User: The target is Transcription regulator PadR N-terminal domain-containing protein.

Target sequence: MISADAIRGYIDLIVLSLLKRQPSYAYDLAKTITEVSDGEYTIKQTTLYTALKRLESAGLAASYAGVSDSGKSRTYYRLTSEGTAHLAAKVSEWEDTKTLIDRFAKGAH

Starting nanobody, numbered sequentially along the chain: QVQLQESGGGLVQAGSSLRLACAATGSIVRFDPMGWYRQAPGKQRGMVAIITSDGITYYADSVKGRFTISRDNAKNTVYLQMNSLKPEDTATYYCHAARKVSSSYNGNADNYWGQGTQVTVSS

Folding the sequences together gives this model.
């Protein structure tokens, strides 16, 4: 069971990582998060829209008019150059954090 | 009055290359992104390749390593270099250009499509 509080600090990393894979719209992003997590995390729509707005406001993502595979017009989001650099930094920060925490968690079972 | 005109399609044998071009006219210079979609009979239109105004590229998994998208801003033209073509690449290829939408925009933005160019790859 994954805690919502534990995930909250990483929502930007999660969203940006998916936008690095391909441009996407909000509904498809939410679906993909559930799929990639094997159903262990389902993001609330309000949480996802807030994250997308924050990322766009910060210049880390940009929106455009796109067409889904089903032919529907959707607001798509993509990474910007700044978003690509930000994601790389956050992934590096995560790897350092994981390494640190593993040193303390090792053998605690 | 944005118009997208595709060229470069045709009938080729498997393993061949083609280069598609799409020229945009009509004074709109704020496309983001531009790209190519394809549709085979009985299938939904799917993304092939997209290039953003700042040069970020995306490809469908089925074409990675074989297709390369590029953009010539001076000519307002996007290109798709298609190498190592396979029969499953047979489709009508459509140029697409999207107008940039910001979070303060009402979300109504124009999608511009070419008329399509046929690519047929025989075995």
């Amino acid at each position: 069971m994954i805690s919502a509080d534990a995930i909250r600090g990483y929502i930007d990393l999660i969203v940006l990582s998916l936008l690095k894979r391909q441009p996407s719209y909000a509904y498809d992003l939410a679906k993909t998060i559930t799929e990639v997590s094997d159903g262990e995390y389902t993001i609330k729509q309000t949480t996802l829209y807030t994250a997308l707005k924050r990322l766009e406001s910060a210049g880390l993502a940009a929106s455009y008019a796109g067409v889904s595979d089903s032919g529907k017009s959707r607001t798509y989001y993509r990474l910007t150059s700044e978003g690509t650099a930000h994601l790389a930094a956050k992934v590096s920060e995560w790897e350092d954090t994981k390494t640190l925490i593993d040193r303390f968690a090792k053998g605690a079972h | 009055q944005v118009q997208l005109q595709e060229s470069g399609g045709g009938l080729v044998q498997a393993g061949s290359s083609l280069r598609l071009a799409c020229a945009a006219t009509g004074s709109i210079v704020r496309f983001d992104p531009m790209g190519w979609y394809r549709q085979a009979p009985g299938k939904q239109r799917g993304m092939v390749a997209i290039i953003t105004s700042d040069g970020i590229t995306y490809y469908a998994d089925s074409v990675k390593g074989r297709f390369t998208i590029s953009r010539d801003n001076a000519k307002n033209t996007v290109y798709l270099q298609m190498n190592s073509l396979k029969p499953e690449d047979t489709a009508t290829y459509y140029c697409h250009a999207a107008r940039k939408v910001s979070s303060s925009y009402n979300g109504n933005a124009d999608n511009y499509w070419g008329q399509g160019t046929q690519v047929t790859v025989s075995s």

Every structure and outcome here is a model's prediction, not a laboratory measurement.

Is the mutant with P33->F, T52->Q and I56->T predicted to bind more poorly than the starting baseline?

Reply: Yes, far more poorly. In the baseline, binder P33 in CDR1 rests on target Y64, while binder T52 and I56 in CDR2 lie against target R78 and T80. The mutant has no reliable docked arrangement, and the loss cannot be assigned to any single replacement.

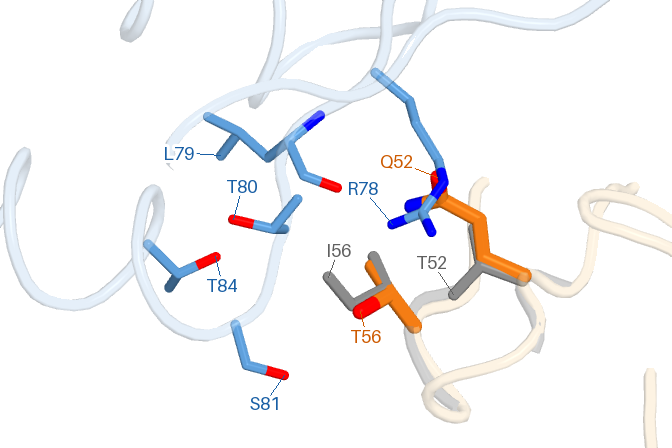
I56->T and T52->Q, laid onto the earlier pose near target R78, T80 and S81, with old side chains gray, new ones orange and target residues blue. Dashes in these pictures mark polar contacts in a single prediction; a bond that most other predictions lack is treated as absent in the text.

User: Would K100->H in CDR3 improve predicted binding?

Reply: No, it is a lateral change. Binder K100 only grazes target S63, whereas histidine hydrogen-bonds to that residue's backbone. The new bond brings no clear benefit, so the baseline stays.

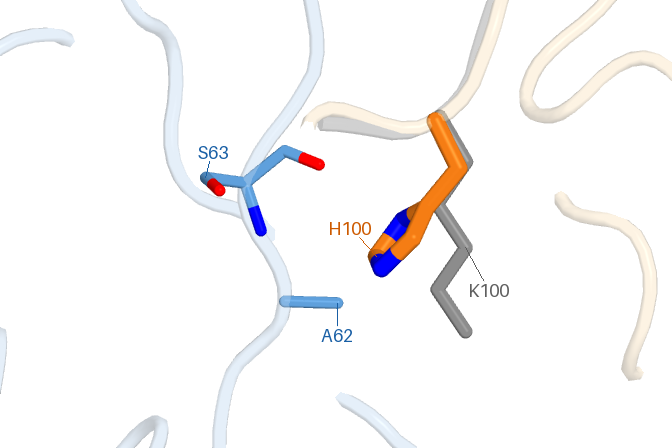
K100->H beside target A62 and S63.

User: Is the I56->V mutant expected to be a better binder than the baseline?

Reply: Yes, it is predicted to be better. Isoleucine touches target T80, while valine, one carbon smaller, reaches both T80 and S81. Binder Y58 also gains contact with target R78. The shorter branched side chain may let CDR2 settle more snugly. This mutant becomes the baseline.

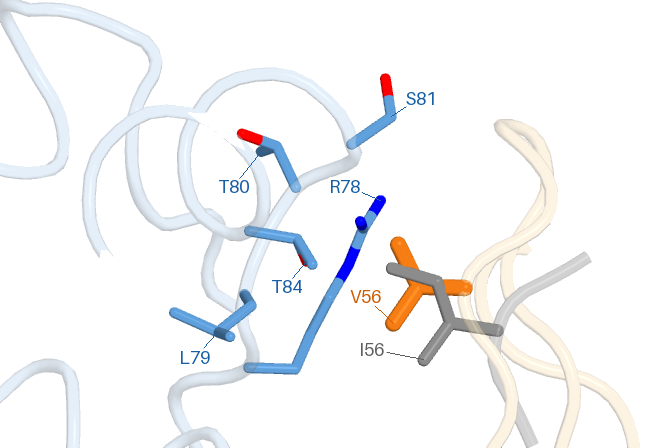
I56->V near target R78, T80 and S81.

User: How does N111->Q in CDR3 change predicted affinity?

Reply: It probably raises it. Asparagine hydrogen-bonds to the backbone of target A65. Glutamine lies along target A65 and G66 and bonds to the G66 backbone instead, so its extra methylene seems to give the amide a more useful reach along this strand. In the framework, binder Q44 gains contact with target D69, and binder W113 with target V67. Q111 joins V56 in the baseline.

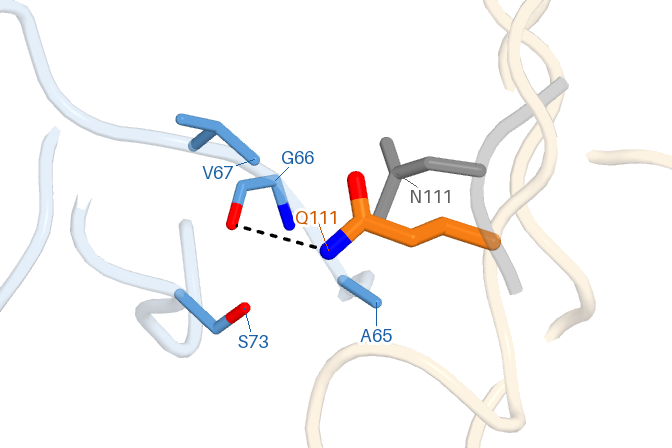
N111->Q beside target A65, G66, V67 and S73.

User: Is the T52->L mutant's predicted binding stronger or weaker?

Reply: Much weaker. Threonine sits against target R78, and leucine touches both R78 and Y64, but the binder shifts. Binder D32 loses its salt bridge to target R78, and binder D54 loses its hydrogen bonds to target S81. New contacts from binder Y37 and I50 to target V67 and Y64 apparently do not compensate. The extra bulk may displace the polar groups nearby.

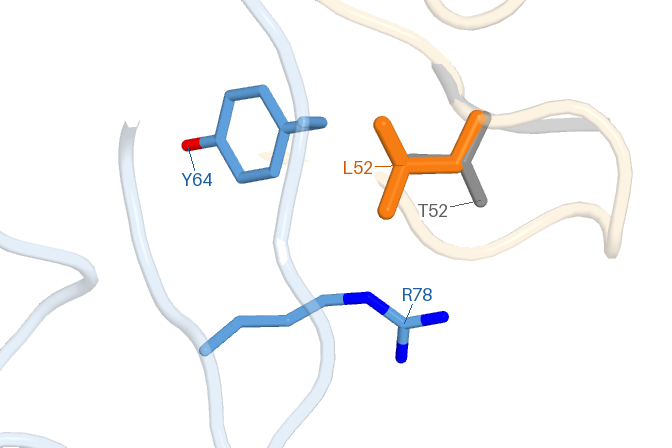
T52->L near target Y64 and R78, with the old binder laid onto the new pose.

User: Evaluate N108->A in CDR3: is it predicted to be better, worse or equivalent?

Reply: Equivalent. Binder N108 hydrogen-bonds to target S73, which alanine merely brushes, and binder Y58 loses contact with target K20. Neither interaction seems essential here. The baseline keeps N108.

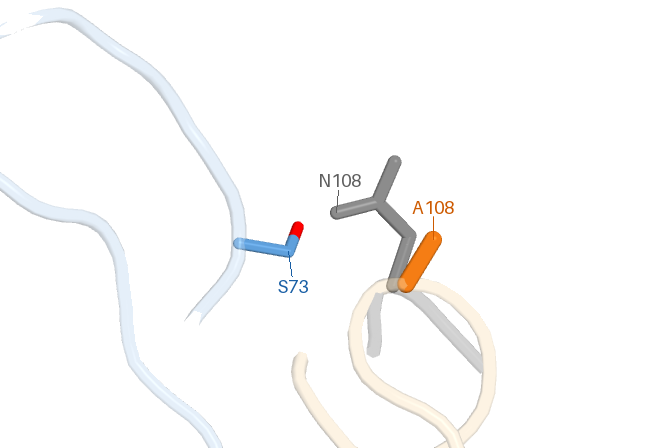
N108->A beside target S73.

User: My colleague expects T52->Q alone to bind more poorly than the baseline. Do the predictions agree?

Reply: Yes, and by a large margin. Glutamine keeps threonine's contact with target R78 and adds a hydrogen bond to the target L79 backbone. However, binder D54 loses its salt bridge to R78 and its bond to the target S81 backbone. Both leucine and glutamine disturb D54, which suggests that size matters more than polarity at position 52.

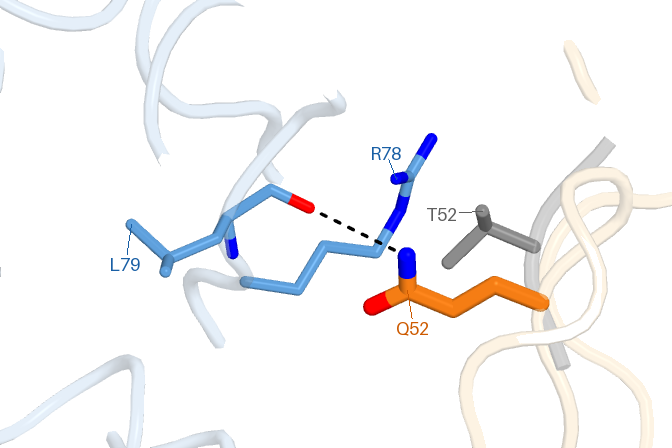
T52->Q beside target R78 and L79.

User: Would switching to the mutant with D32->E, T52->L and A109->I improve predicted binding?

Reply: No, it is a major setback. Binder D32 pairs with target R78, but glutamate only skims target S63, Y64 and A65. Leucine again adds target Y64 to the R78 contact. In CDR3, A109 has no lasting partner, while isoleucine meets target A65, S73 and R74. The binder moves, and its D54 loses the bonds to target S81. T52->L is costly by itself, so the effects of the other two replacements remain unclear.

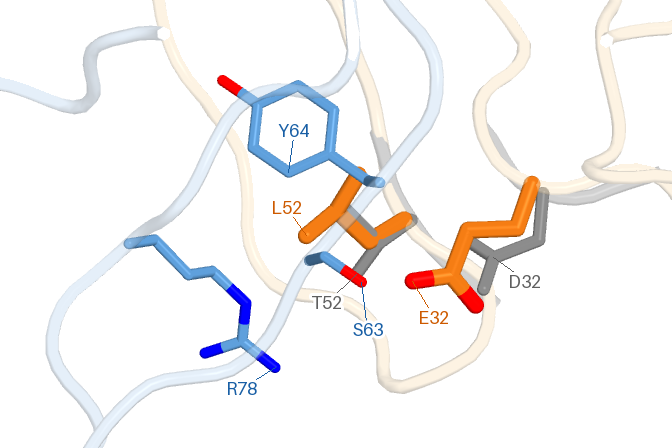
D32->E and T52->L near target S63, Y64 and R78, with the old binder laid onto the new pose.

User: Is the D54->Q mutant in CDR2 a better binder in the predictions?

Reply: No, it is predicted to be far poorer. Aspartate forms a salt bridge with target R78 and hydrogen-bonds to both the side chain and backbone of target S81. With glutamine, the binder has no dependable placement. The lost charge, the added length or both could be responsible.

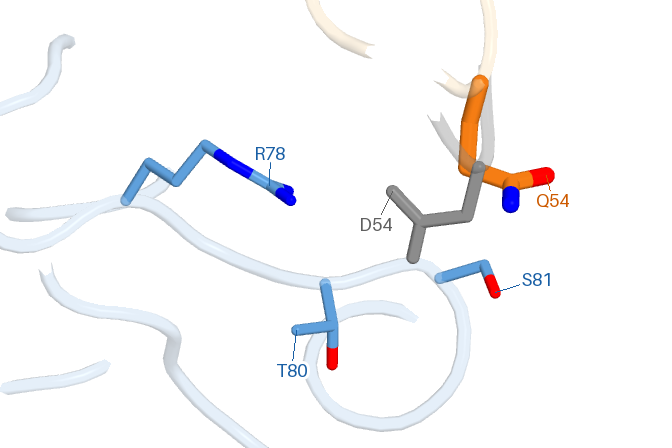
D54->Q near target R78, T80 and S81.

User: How is D110->V in CDR3 expected to change affinity?

Reply: It probably lowers it. Binder D110 has only a glancing contact with target A65, and valine has no consistent partner. Binder A109 gains contact with target A65, while binder Y58 loses target K20. These small differences do not readily explain the decline.

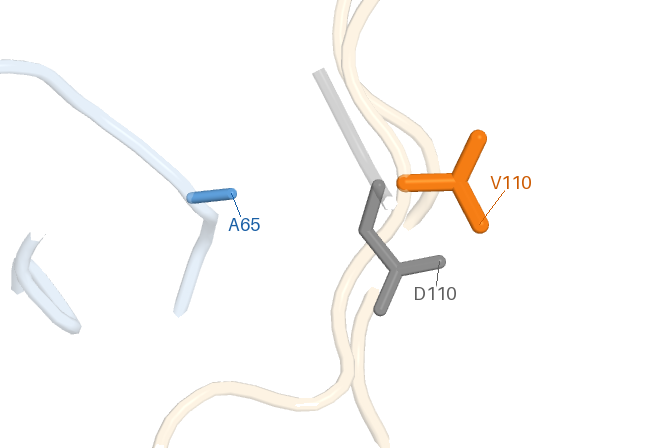
D110->V near target A65.

User: With K100->H, Y105->P and G107->N together in CDR3, is predicted binding stronger or weaker?

Reply: Stronger. Binder Y105 touches target Y64 and A65, and proline extends that patch to S63 and T75. Binder G107 hardly meets target A65 and S73, whereas asparagine lies along S73, R74 and T75 and hydrogen-bonds to both the backbone and side chain of T75. Binder Q111 also gains a bond to target S73.

Neither lysine nor histidine at 100 holds a stable contact here, and K100->H made little difference earlier. The gain therefore plausibly comes from the other two, with proline perhaps stiffening the loop and asparagine supplying polar groups, but their shares cannot be separated. All three enter the baseline.

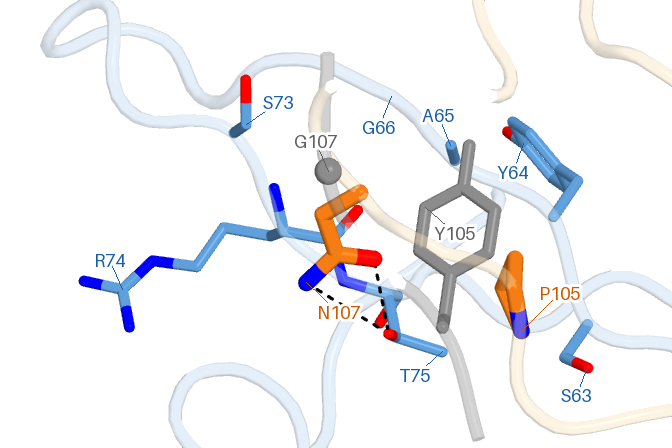
Y105->P and G107->N along target S63, Y64, A65, S73, R74 and T75.

User: Evaluate A98->I in CDR3: a better, worse or equivalent predicted binder?

Reply: A much worse one. Both side chains touch target Y64, but with isoleucine, binder H96 loses its hydrogen bond to the target A65 backbone and binder Q44 lets go of target D69. The larger side chain may prop the binder away from the target.

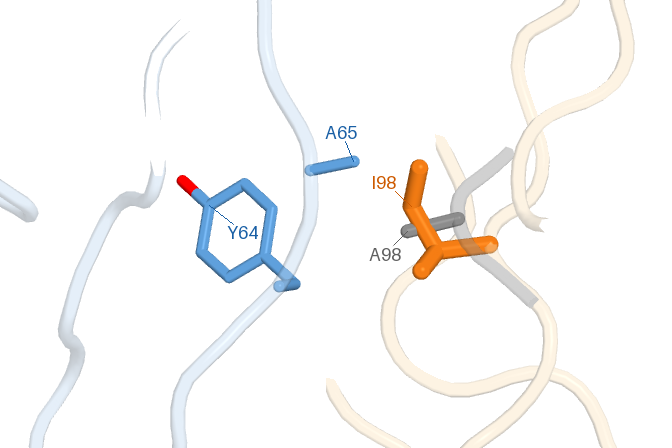
A98->I beside target Y64 and A65.

User: Is it true that the D54->N mutant is predicted to bind more poorly than the baseline?

Reply: Yes, far more poorly. Asparagine keeps a hydrogen bond to target S81, but loses aspartate's bond to the S81 backbone and its salt bridge with target R78. The binder repositions, parting its V56 from target T80 and its Q44 from target D69. Asparagine is nearly the same size as aspartate, so this result and D54->Q together point to the negative charge as the important feature.

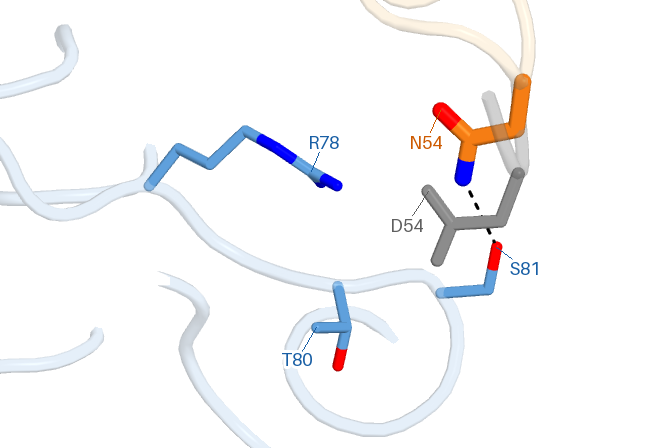
D54->N near target R78, T80 and S81.

User: Would combining D32->T, V56->A and N108->D improve on the baseline's predicted binding?

Reply: No, it is a severe setback. In the baseline, binder D32 pairs with target R78, V56 covers target T80 and S81, and N108 bonds to target S73. The mutant settles into no trustworthy pose. Removing a charge and trimming a hydrophobic contact could both hurt, but none of these replacements appears alone.

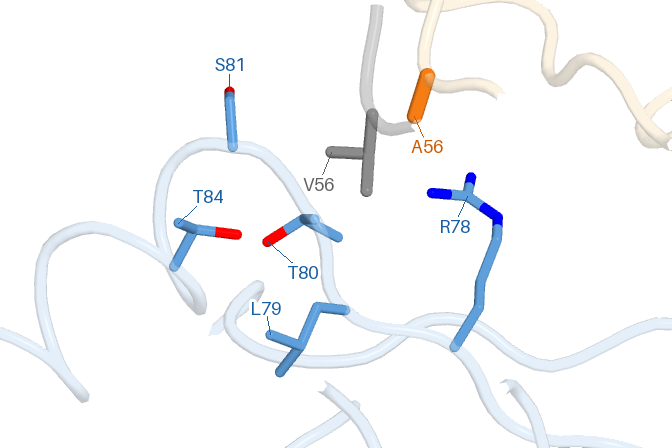
V56->A near target R78, T80 and S81.

User: Is the Y58->F mutant in CDR2 predicted to be the better binder?

Reply: No, it is predicted to be poorer. Tyrosine hydrogen-bonds to the backbones of target L19 and L79 and touches K20 through P23, as well as R78. Phenylalanine lacks the hydroxyl and keeps only Q22 and P23. The salt bridge from binder D54 to target R78 also disappears, as does the contact of binder V56 with target T80. The hydroxyl probably helps hold CDR2 in place.

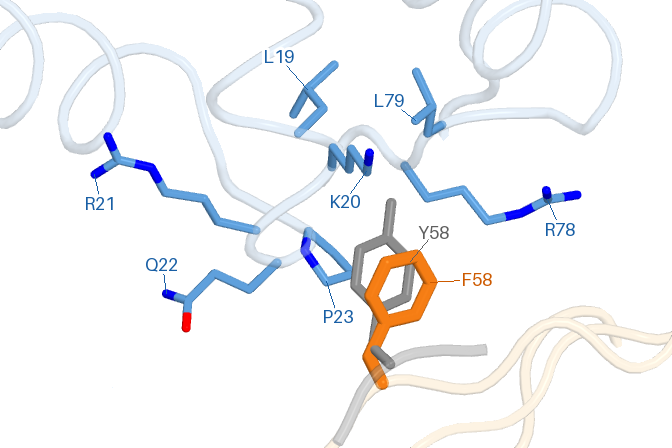
Y58->F among target L19, K20, R21, Q22, P23, R78 and L79.

User: How does S104->D in CDR3 change predicted affinity?

Reply: It probably lowers it. Serine lightly touches target S63, and aspartate makes no persistent contact. Binder P105 loses target S63, while binder H96 and Q44 lose their backbone bonds to target A65 and D69. The effect may be indirect, through the shape of the loop.

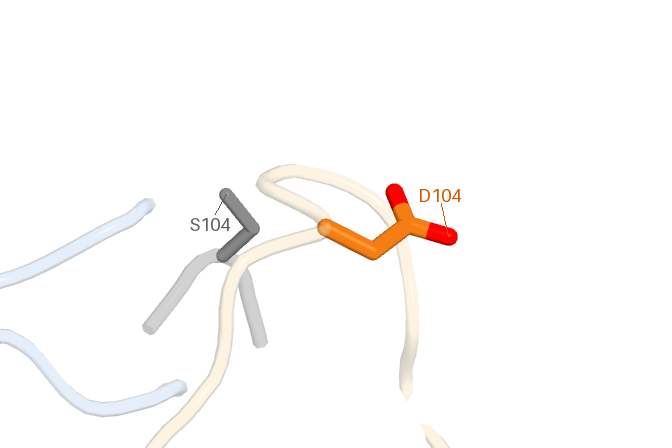
S104->D, with the old binder laid onto the new pose and no target residue close enough to be drawn.

User: Which design is best overall?

Reply: The baseline carrying I56->V, K100->H, Y105->P, G107->N and N111->Q. It is predicted to bind far better than the starting nanobody, with a confidently modelled interface.

Final sequence: QVQLQESGGGLVQAGSSLRLACAATGSIVRFDPMGWYRQAPGKQRGMVAIITSDGVTYYADSVKGRFTISRDNAKNTVYLQMNSLKPEDTATYYCHAARHVSSSPNNNADQYWGQGTQVTVSS

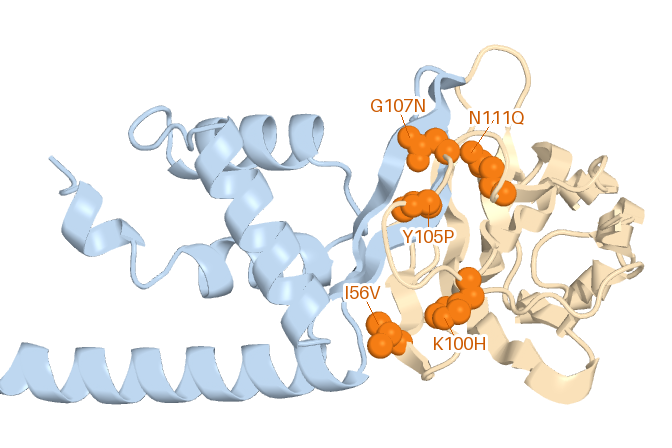
The whole final complex, with the target pale blue, the binder pale orange and side chains that differ from the start shown as orange spheres.

User: What does this target want from a binder?

Reply: The predictions favor a closely fitted polar anchor around target R78 and S81. On the binder, that means a negatively charged aspartate at 54, a compact threonine at 52, valine at 56, and tyrosine at 58 with its hydroxyl reaching the target backbone. Binder D32 also pairs with R78, though its contribution is never isolated.

Along target S63 to V67 and S73 to T75, they favor a small alanine at binder position 98, glutamine at 111, and proline at 105 together with asparagine at 107. Binder P33, Q44, H96 and W113 add supporting contacts, while positions 100 and 108 tolerate the single replacements tried.

They disfavor extra bulk at 52 or 98, a neutral amide at 54 and loss of the hydroxyl at 58. S104->D and D110->V also fare worse, even though those positions hardly touch the target. A new contact seems to be of little use when it displaces the existing anchors.